# Antibody variants against a Bacillaceae DUF3888 protein

The target is a DUF3888 domain-containing protein from Bacillaceae, and the sequence shown may represent a single domain of it. The site spans a set of strands, a neighbouring helical surface and loops rich in charged residues. All structures are computed rather than measured, and every effect on binding is likewise a prediction, drawn from a model's assessment of the interface.

Target: MKMGKKDVIEEKLLRFAAPNLYQKMVDVFSSYNIHSYDIYATVVKQEKGYDLTLRFSQSFSQSVTAFVSFEQAKNPDEEVTSFLKETAEKCKNQLISDYYKMIKL

Starting antibody Fv: VH: EVQLVESGGGLVKPGGSLRLSCAASGFTFSKHDMHWVRQTPEKRLEWVATISDDGDDTYFPDSVKGRFTISRDNAKNSLYLQMNSLRAEDTAVYYCAREKPRTVRDPSRALDVWGQGTTVTVSS VL: DIVMTQTPLSLSVTPGQPASISCKSSQRLQYTALKAYLNWYLQKPGQSPQLLIYYVSNRASGVPDRFSGSGSGTDFTLKISRVEAEDVGVYYCMQMLQRPYTFGGGTKVEIK

The predicted pose of the binder on its target:
Amino acid sequence: MKMGKKDVIEEKLLRFAAPNLYQKMVDVFSSYNIHSYDIYATVVKQEKGYDLTLRFSQSFSQSVTAFVSFEQAKNPDEEVTSFLKETAEKCKNQLISDYYKMIKL
Amino acid sequence: EVQLVESGGGLVKPGGSLRLSCAASGFTFSKHDMHWVRQTPEKRLEWVATISDDGDDTYFPDSVKGRFTISRDNAKNSLYLQMNSLRAEDTAVYYCAREKPRTVRDPSRALDVWGQGTTVTVSS
Amino acid sequence: DIVMTQTPLSLSVTPGQPASISCKSSQRLQYTALKAYLNWYLQKPGQSPQLLIYYVSNRASGVPDRFSGSGSGTDFTLKISRVEAEDVGVYYCMQMLQRPYTFGGGTKVEIK
């Protein structure tokens, strides 16, 4: 297995790779009135967890990242929840900013 | 004070064996992946081995795979490198290096603490 | 294997003048829009390497703000805004995106 087949870095949807973490994200974001279709969430699996990327705003041009252990993905803790809340706040502020740009006042 | 101290270097003939040790202090050793990195006489740095924080996973480049073994004893805060079938090109200063833990807010990877090094010379 | 190429091989710098070191990787060091797993080390004369910059642009603890890192994809740069005598040594870039983890060949910085 030295021919790079195991070394291919592959982004996967969070919903399929880590359903409990995905559901936690949806729950947190819904408390900010942000629907799941406004967030594009992907992971890259690592030895001890996931490199998580959350994309939002127009054409998903804004992004944040985190490292989430496999245990945190199964049982999201306060560290994960705090990150998701901060991300939801950032996303909400960006949506507000995008709205004002649209009405050009 | 965070420290890594290597020992066990020396002069050895080609085909010989040598065991390096690294003593860790000043931090929770069992929370860190650990590495060996060597510096050749030409001053090039080469990653040599990785062991996970719990000791379950090990990794090597092809240049040493099958000849080197990495291990750790978390109860003794110690890291080891067993080097077998040594060759002249294994001559280097060997550093023990700590990987910083990855967290939600700091997903980066880096070797943040290095020991002073121990010299291995493989010569007839 | 990801090959890391540093230029120049050496720099001779008048104190107080800027310095810039390039590190190029043979393939992209990131798989998202995020910063790459690219680090910089300084090895001062007679010492072991020490972490200087990690995650492209984050300064390690105690590193002066005259050091800055930048770049993306395959092209990365370390800048020293005003070189001081204590900055003498060999600078190495390192990728930790995928095994084998690899270093650049080093850039020696001297005071002239």

HC and LC mark the antibody's heavy and light chains, and residues without a chain label belong to the target. Numbering runs sequentially along each chain.

In the starting design, which serves as the first lead, CDR-H3 bridges strand and helix. HC V104 and HC P107 lie along F67, while HC R102 and HC R105 form salt bridges with D51 and E86, respectively. CDR-H2 faces the loop carrying E47 and K48, LC R99 in CDR-L3 also reaches E47, and CDR-L1 covers the strands around V44, D51 and T65.

## HC V104R

HC V104R makes the design far less likely to bind, by the model. The valine rests against helix residues E79 and F83, and its backbone hydrogen-bonds to E79 and the backbone of F67. With arginine, the model finds no reliable placement for the antibody. A long, charged side chain probably fits poorly between strand and helix.

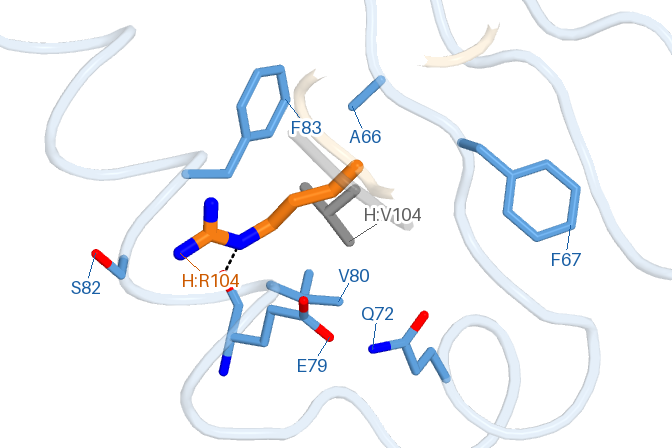
HC V104R near F67, E79 and F83, with the old side chain in gray, the new one in orange and target residues in blue. Only one of the repeated predictions is pictured each time, with dashes for its possible hydrogen bonds; a bond that most other predictions lack is treated as absent in the text.

## HC D53M/R105G

The modelled interaction gets weaker with HC D53M/R105G. Methionine gives up the salt bridge from HC D53 to K48 and finds no lasting partner. Glycine only grazes E79, whereas HC R105 hydrogen-bonds to S82 and pairs with E86. A hydrogen bond appears between LC T32 and E11, but the lost charge pairing plausibly outweighs it. Neither change is kept.

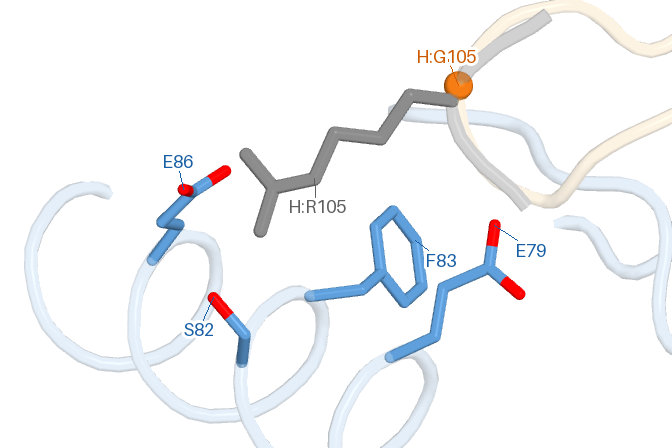
HC R105G beside E79, S82, F83 and E86.

## HC V104K

HC V104K is predicted to be severely damaging relative to the starting design. As with arginine, the complex cannot be placed with confidence, so no new contacts can be set against those of valine with F67, E79 and F83. The two results suggest that this partly hydrophobic spot does not accept a long cation, even with acidic E79 nearby.

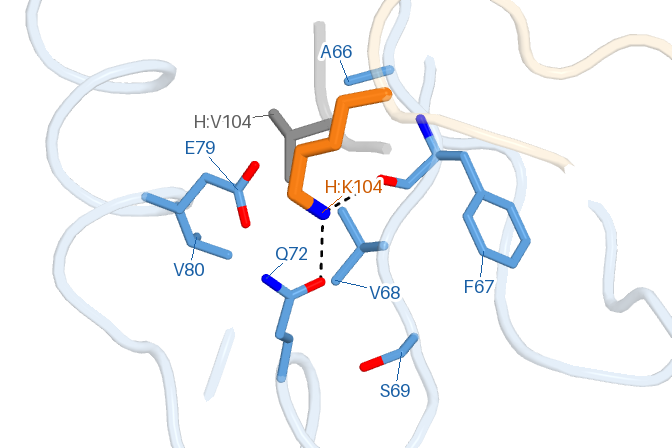
HC V104K among A66, F67, Q72 and E79.

## HC D57E/LC L34G

With HC D57E/LC L34G the modelled interface improves, and this design becomes the current lead. HC D57 only skims K48, and the glutamate has no stable target contact. LC L34 leans on T65, while glycine makes faint contact with S63 and T65.

The gains appear elsewhere: HC R109 pairs with E47, LC T32 hydrogen-bonds to E11, and LC A33 settles against R55. Removing the leucine may let CDR-L1 sit better on the strands, although neither change is tested alone.

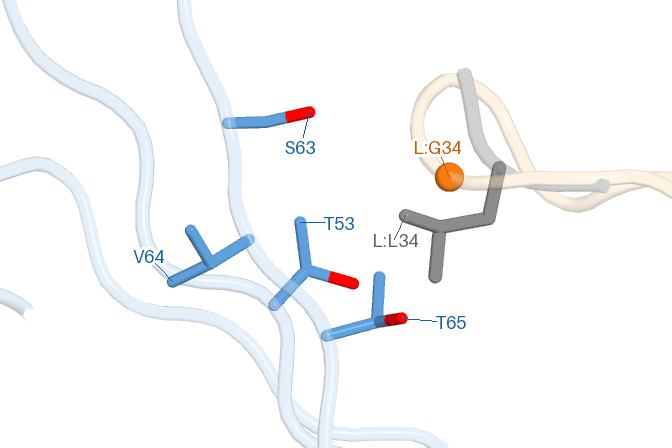
LC L34G next to T53, S63, V64 and T65.

## LC R99H

LC R99H is expected to reduce affinity and is not retained. In the current lead, this arginine forms salt bridges with D7 and E47 and a backbone hydrogen bond to D7. Histidine scarcely reaches E47. Meanwhile, R55 trades its packing with LC A33 for a hydrogen bond with LC T32. Being shorter and mostly neutral, histidine is probably unable to link the acidic loop residues.

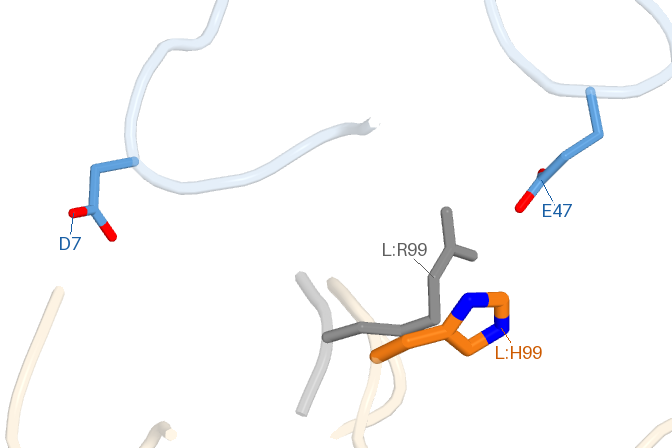
LC R99H with D7 and E47.

## LC T32D/Y55H

The modelled interface deteriorates with LC T32D/Y55H, leaving the current lead in place. Where threonine hydrogen-bonds to E11, aspartate brings one negative charge close to another. In CDR-L2, histidine loses the hydrogen bond that LC Y55 makes to T65. HC R109 also parts from E47, though HC D53 pairs with K48. Repulsion, lost hydrogen bonding or both could account for the decline.

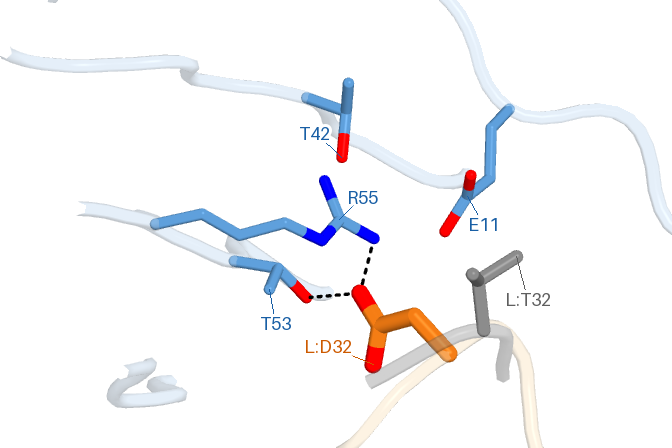
LC T32D near E11, T42, T53 and R55.

## HC D56A/R109S

HC D56A/R109S is predicted to be tolerated, with no clear gain, and is not carried forward. Alanine removes a marginal contact with K48, and serine removes the salt bridge to E47. The antibody shifts, so that K48 pairs with HC D33 and HC D53 instead of HC D54. This target loop appears to accept alternative charged partners, which may offset the loss.

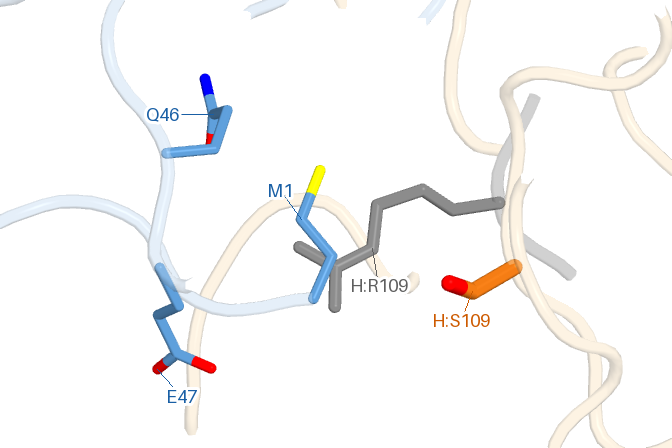
HC R109S alongside M1, Q46 and E47.

## HC V104T

By the model, HC V104T is less likely to bind than the current lead, so valine stays. Threonine preserves the backbone hydrogen bonds and the packing against E79 and F83, and its hydroxyl adds bonds to E79 and the F67 backbone. Farther away, LC R99 loses its backbone bond to D7. The local contacts do not explain the decline; one possibility is that stripping water from the hydroxyl costs more than its new bonds return.

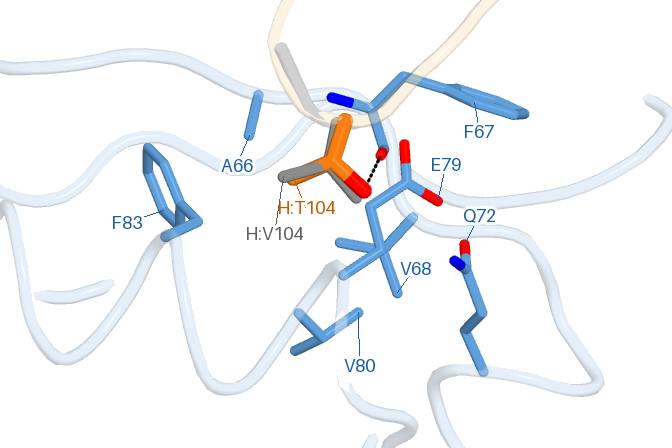
HC V104T surrounded by A66, F67, E79 and F83.

## LC T32G

LC T32G is expected to enhance affinity and gives the new lead. Glycine forfeits the hydrogen bond to E11 and only brushes R55 and S63, but its neighbours rearrange. LC Y31 now rests on T53, the LC A33 backbone bonds to S63, and HC R109 bonds to Q46. In exchange, LC Y31 releases Q46, LC A33 leaves R55, and LC Y37 loses its hydrogen bond to D51. The benefit seems indirect, perhaps arising from a more flexible CDR-L1.

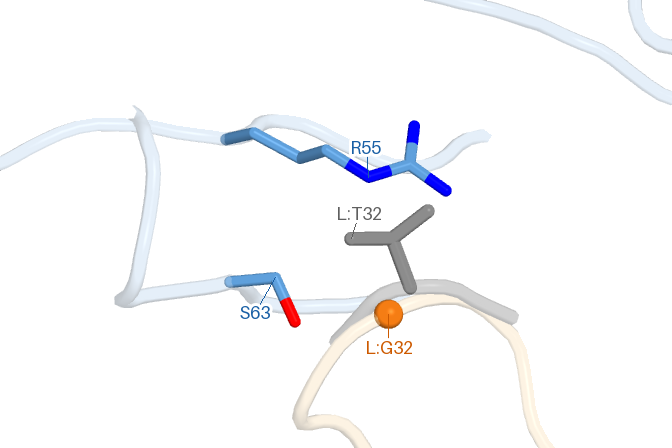
LC T32G near R55 and S63, with the old binder superimposed on the new pose.

## HC R105G/LC G32T

The modelled interaction gets much weaker with HC R105G/LC G32T, and the pair is dropped. Glycine again removes the bonds from HC R105 to S82 and E86. Threonine recovers E11 but undoes the contacts just gained with T53, S63 and Q46. Since LC G32T alone would simply restore the previous lead, the size of the decline suggests that losing the arginine carries its own cost.

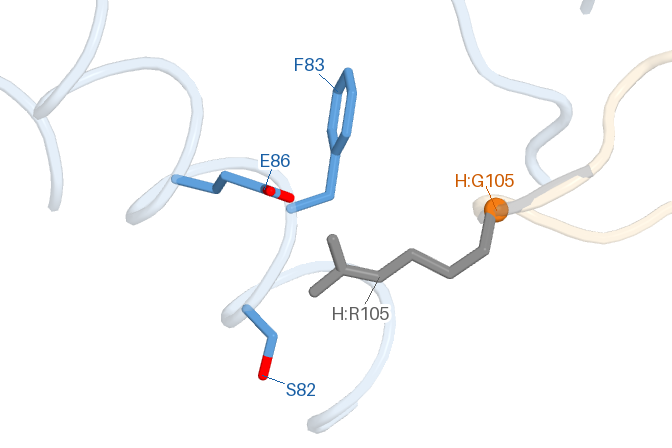
HC R105G opposite S82, F83 and E86.

## HC R105W/LC G32P

HC R105W/LC G32P leaves predicted binding about the same, and the current lead stands. Tryptophan replaces the arginine's polar bonds with broad packing across E79, S82, F83 and E86. Proline lies against E11 and V44, where glycine had only faint contacts with R55 and S63. In the shifted complex, HC T103 gains a backbone bond with F67, while HC R109 leaves Q46 and E47. A large aromatic surface may be able to stand in for charge pairing on the helix, though the proline could also be compensating.

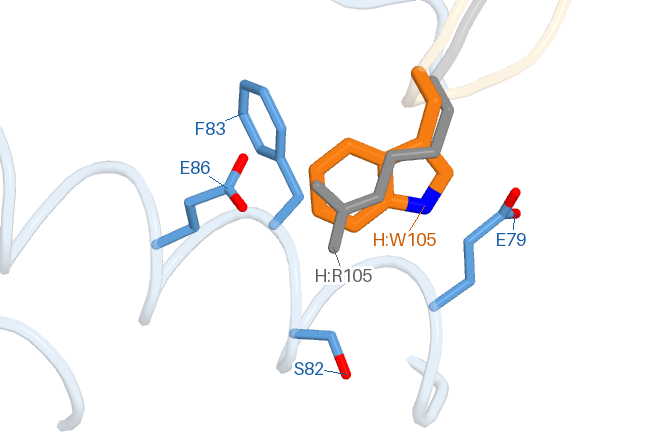
HC R105W against E79, S82, F83 and E86.

## HC Y59F/HC V104Y/LC G34H

The combination HC Y59F/HC V104Y/LC G34H is predicted to be highly damaging and is set aside. HC F59 lacks the tyrosine's contact with E47. HC Y104 still touches E79 and F83 but loses the backbone hydrogen bonds to F67 and E79. LC H34 exchanges glycine's backbone bond to S63 for contacts with D51, L52, T65 and A66.

The antibody moves, breaking the bonds from HC D54 to K48 and from HC R105 to S82. Excess bulk at HC 104 would agree with the arginine and lysine results, but this design does not isolate it.

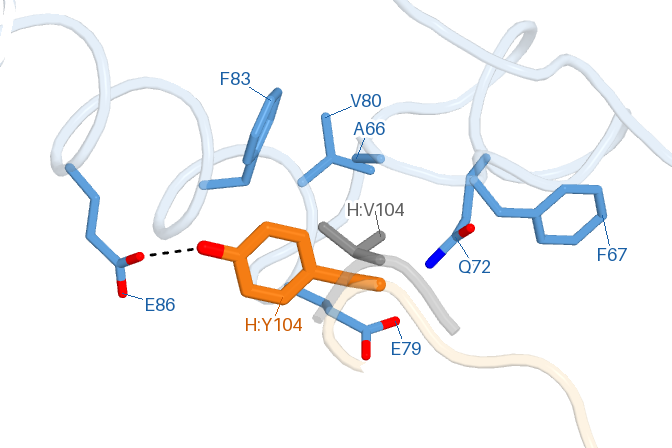
HC V104Y amid F67, E79, F83 and E86.

## LC M96L

The modelled interaction is essentially unchanged by LC M96L, which is not adopted. Neither side chain makes a persistent contact with the target. Some contacts reshuffle, with HC T103 bonding to F67 and LC Y31 exchanging T53 for Q46. The result is consistent with a conservative hydrophobic change outside the contact surface.

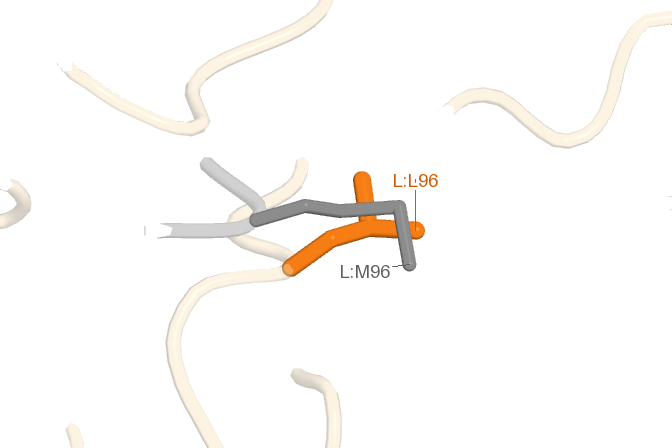
LC M96L, with no target residue close enough to be drawn.

## HC P107V/LC A33D

HC P107V/LC A33D is expected to reduce affinity sharply, so neither change is kept. Valine retains proline's packing against T65, A66 and F67 and adds D51. Aspartate forms a salt bridge with R55, while the backbone bonds from LC A33 and LC G34 to S63 disappear. These contacts do not readily explain so large a decline. Proline may hold CDR-H3 in a useful shape, or aspartate may unsettle CDR-L1.

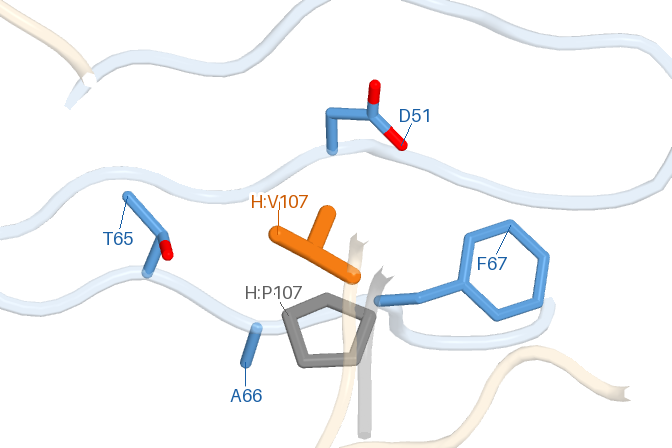
HC P107V beside D51, T65, A66 and F67.

## HC Y59M/LC G32T/LC Y37F

HC Y59M/LC G32T/LC Y37F is predicted to be advantageous, and all three changes enter the current lead. Methionine touches E47 more lightly than tyrosine does. LC T32 engages E11 through both side chain and backbone, replacing glycine's faint contacts. LC F37, like the tyrosine in the preceding lead, only just reaches D51.

Elsewhere, HC T103 bonds to the F67 backbone, HC V104 meets A66 and LC A33 returns to R55, while HC R109 loses its salt bridge. No single change can be credited. Because glycine outperforms threonine at LC 32 in the earlier background, the preference there may depend on the surrounding residues.

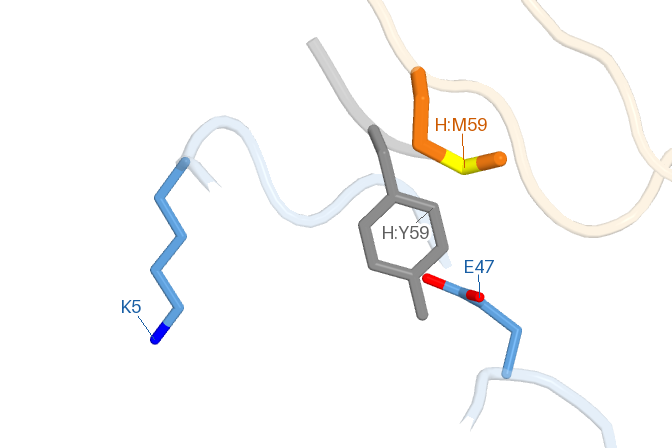
HC Y59M near K5 and E47.

## HC D56F/LC Y31R/LC Q98R

The modelled interface deteriorates greatly with HC D56F/LC Y31R/LC Q98R, and the current lead is retained. HC F56 loses only a glancing contact with K48. LC Y31 lies against I9, V44 and D51 and hydrogen-bonds to D51; arginine keeps V44 and forms a salt bridge with D51 but leaves I9. LC R98 abandons the glutamine's packing against D7 and I9. Uncovering hydrophobic I9 is a plausible contributor that the added charge pairing does not appear to offset.

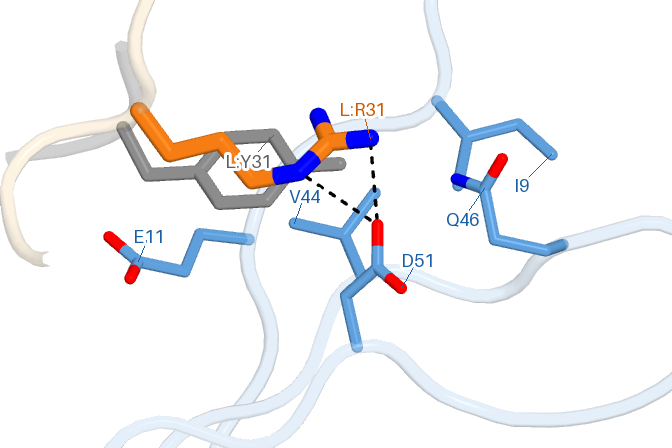
LC Y31R among I9, E11, V44, Q46 and D51.

## HC D56V/HC R105H/LC L97T

A design carrying HC D56V/HC R105H/LC L97T is much less likely to bind, by the model, and does not replace the current lead. HC V56 has no lasting target contact, where aspartate skims K48. Histidine stays against F83 but loses S82 and offers E86 a hydrogen bond in place of a salt bridge. Threonine largely gives up the leucine's packing against I9. A looser hold on both the helix and I9 may explain the result, though the effects cannot be separated.

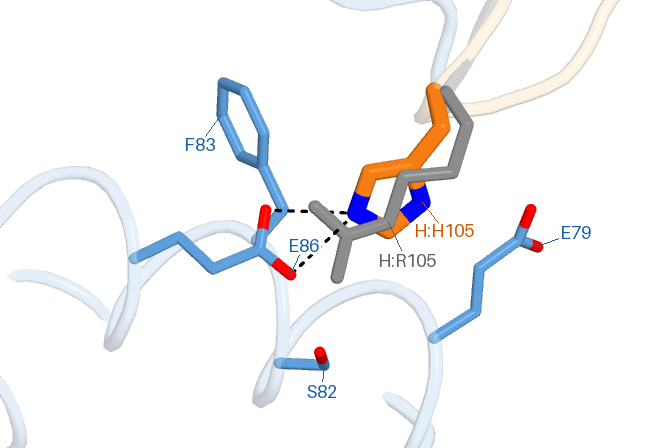
HC R105H facing E79, S82, F83 and E86.

## The best design and what the target favors

The best design overall is the one produced by HC Y59M/LC G32T/LC Y37F. It differs from the start by HC D57E/Y59M and LC L34G/Y37F, since LC 32 has returned to threonine. Its interface is modelled with confidence, and its predicted interaction is far stronger than that of the starting design.

Final antibody Fv: VH: EVQLVESGGGLVKPGGSLRLSCAASGFTFSKHDMHWVRQTPEKRLEWVATISDDGDETMFPDSVKGRFTISRDNAKNSLYLQMNSLRAEDTAVYYCAREKPRTVRDPSRALDVWGQGTTVTVSS VL: DIVMTQTPLSLSVTPGQPASISCKSSQRLQYTAGKAFLNWYLQKPGQSPQLLIYYVSNRASGVPDRFSGSGSGTDFTLKISRVEAEDVGVYYCMQMLQRPYTFGGGTKVEIK

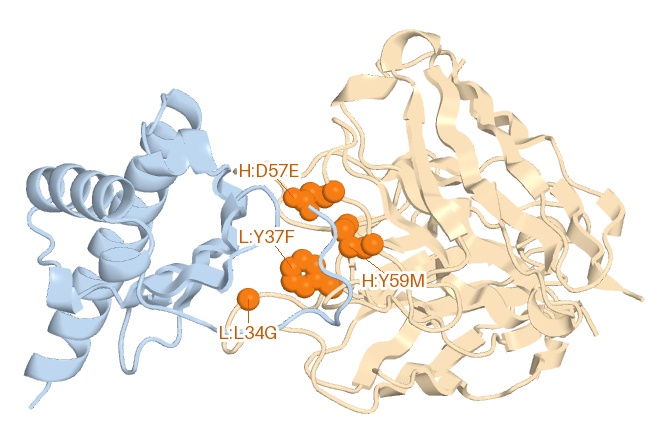
The whole final complex, with the target in pale blue, the binder in pale orange and side chains that differ from the start as orange spheres.

The predictions favor a CDR-H3 that pairs its backbone with F67 through HC T103 and HC V104. HC 104 is best served by compact, nonpolar valine: arginine, lysine and even similarly sized threonine fare worse, as does the design containing tyrosine. HC 105 appears to need a large side chain that spans the helix, such as arginine reaching S82 and E86, or possibly tryptophan. HC P107 is worth preserving against T65, A66 and F67. HC R102 pairs with D51, although no design tests it.

On the light chain, the predictions favor arginine at LC 99 between D7 and E47, and side chains that cover I9, as LC Y31, LC L97 and LC Q98 do. Glycine at LC 34 and the hydrogen bond from LC Y55 to T65 accompany the better designs, while LC 32 accepts glycine or threonine depending on context. Designs that place an acid beside E11, shorten HC R105 or withdraw from I9 all fare worse, though each also carries other changes. Charged partners around E47 and K48 on the heavy chain seem more interchangeable. An extra hydrogen bond or salt bridge does not by itself predict better binding, and the safer course is to preserve backbone pairing and close nonpolar fit.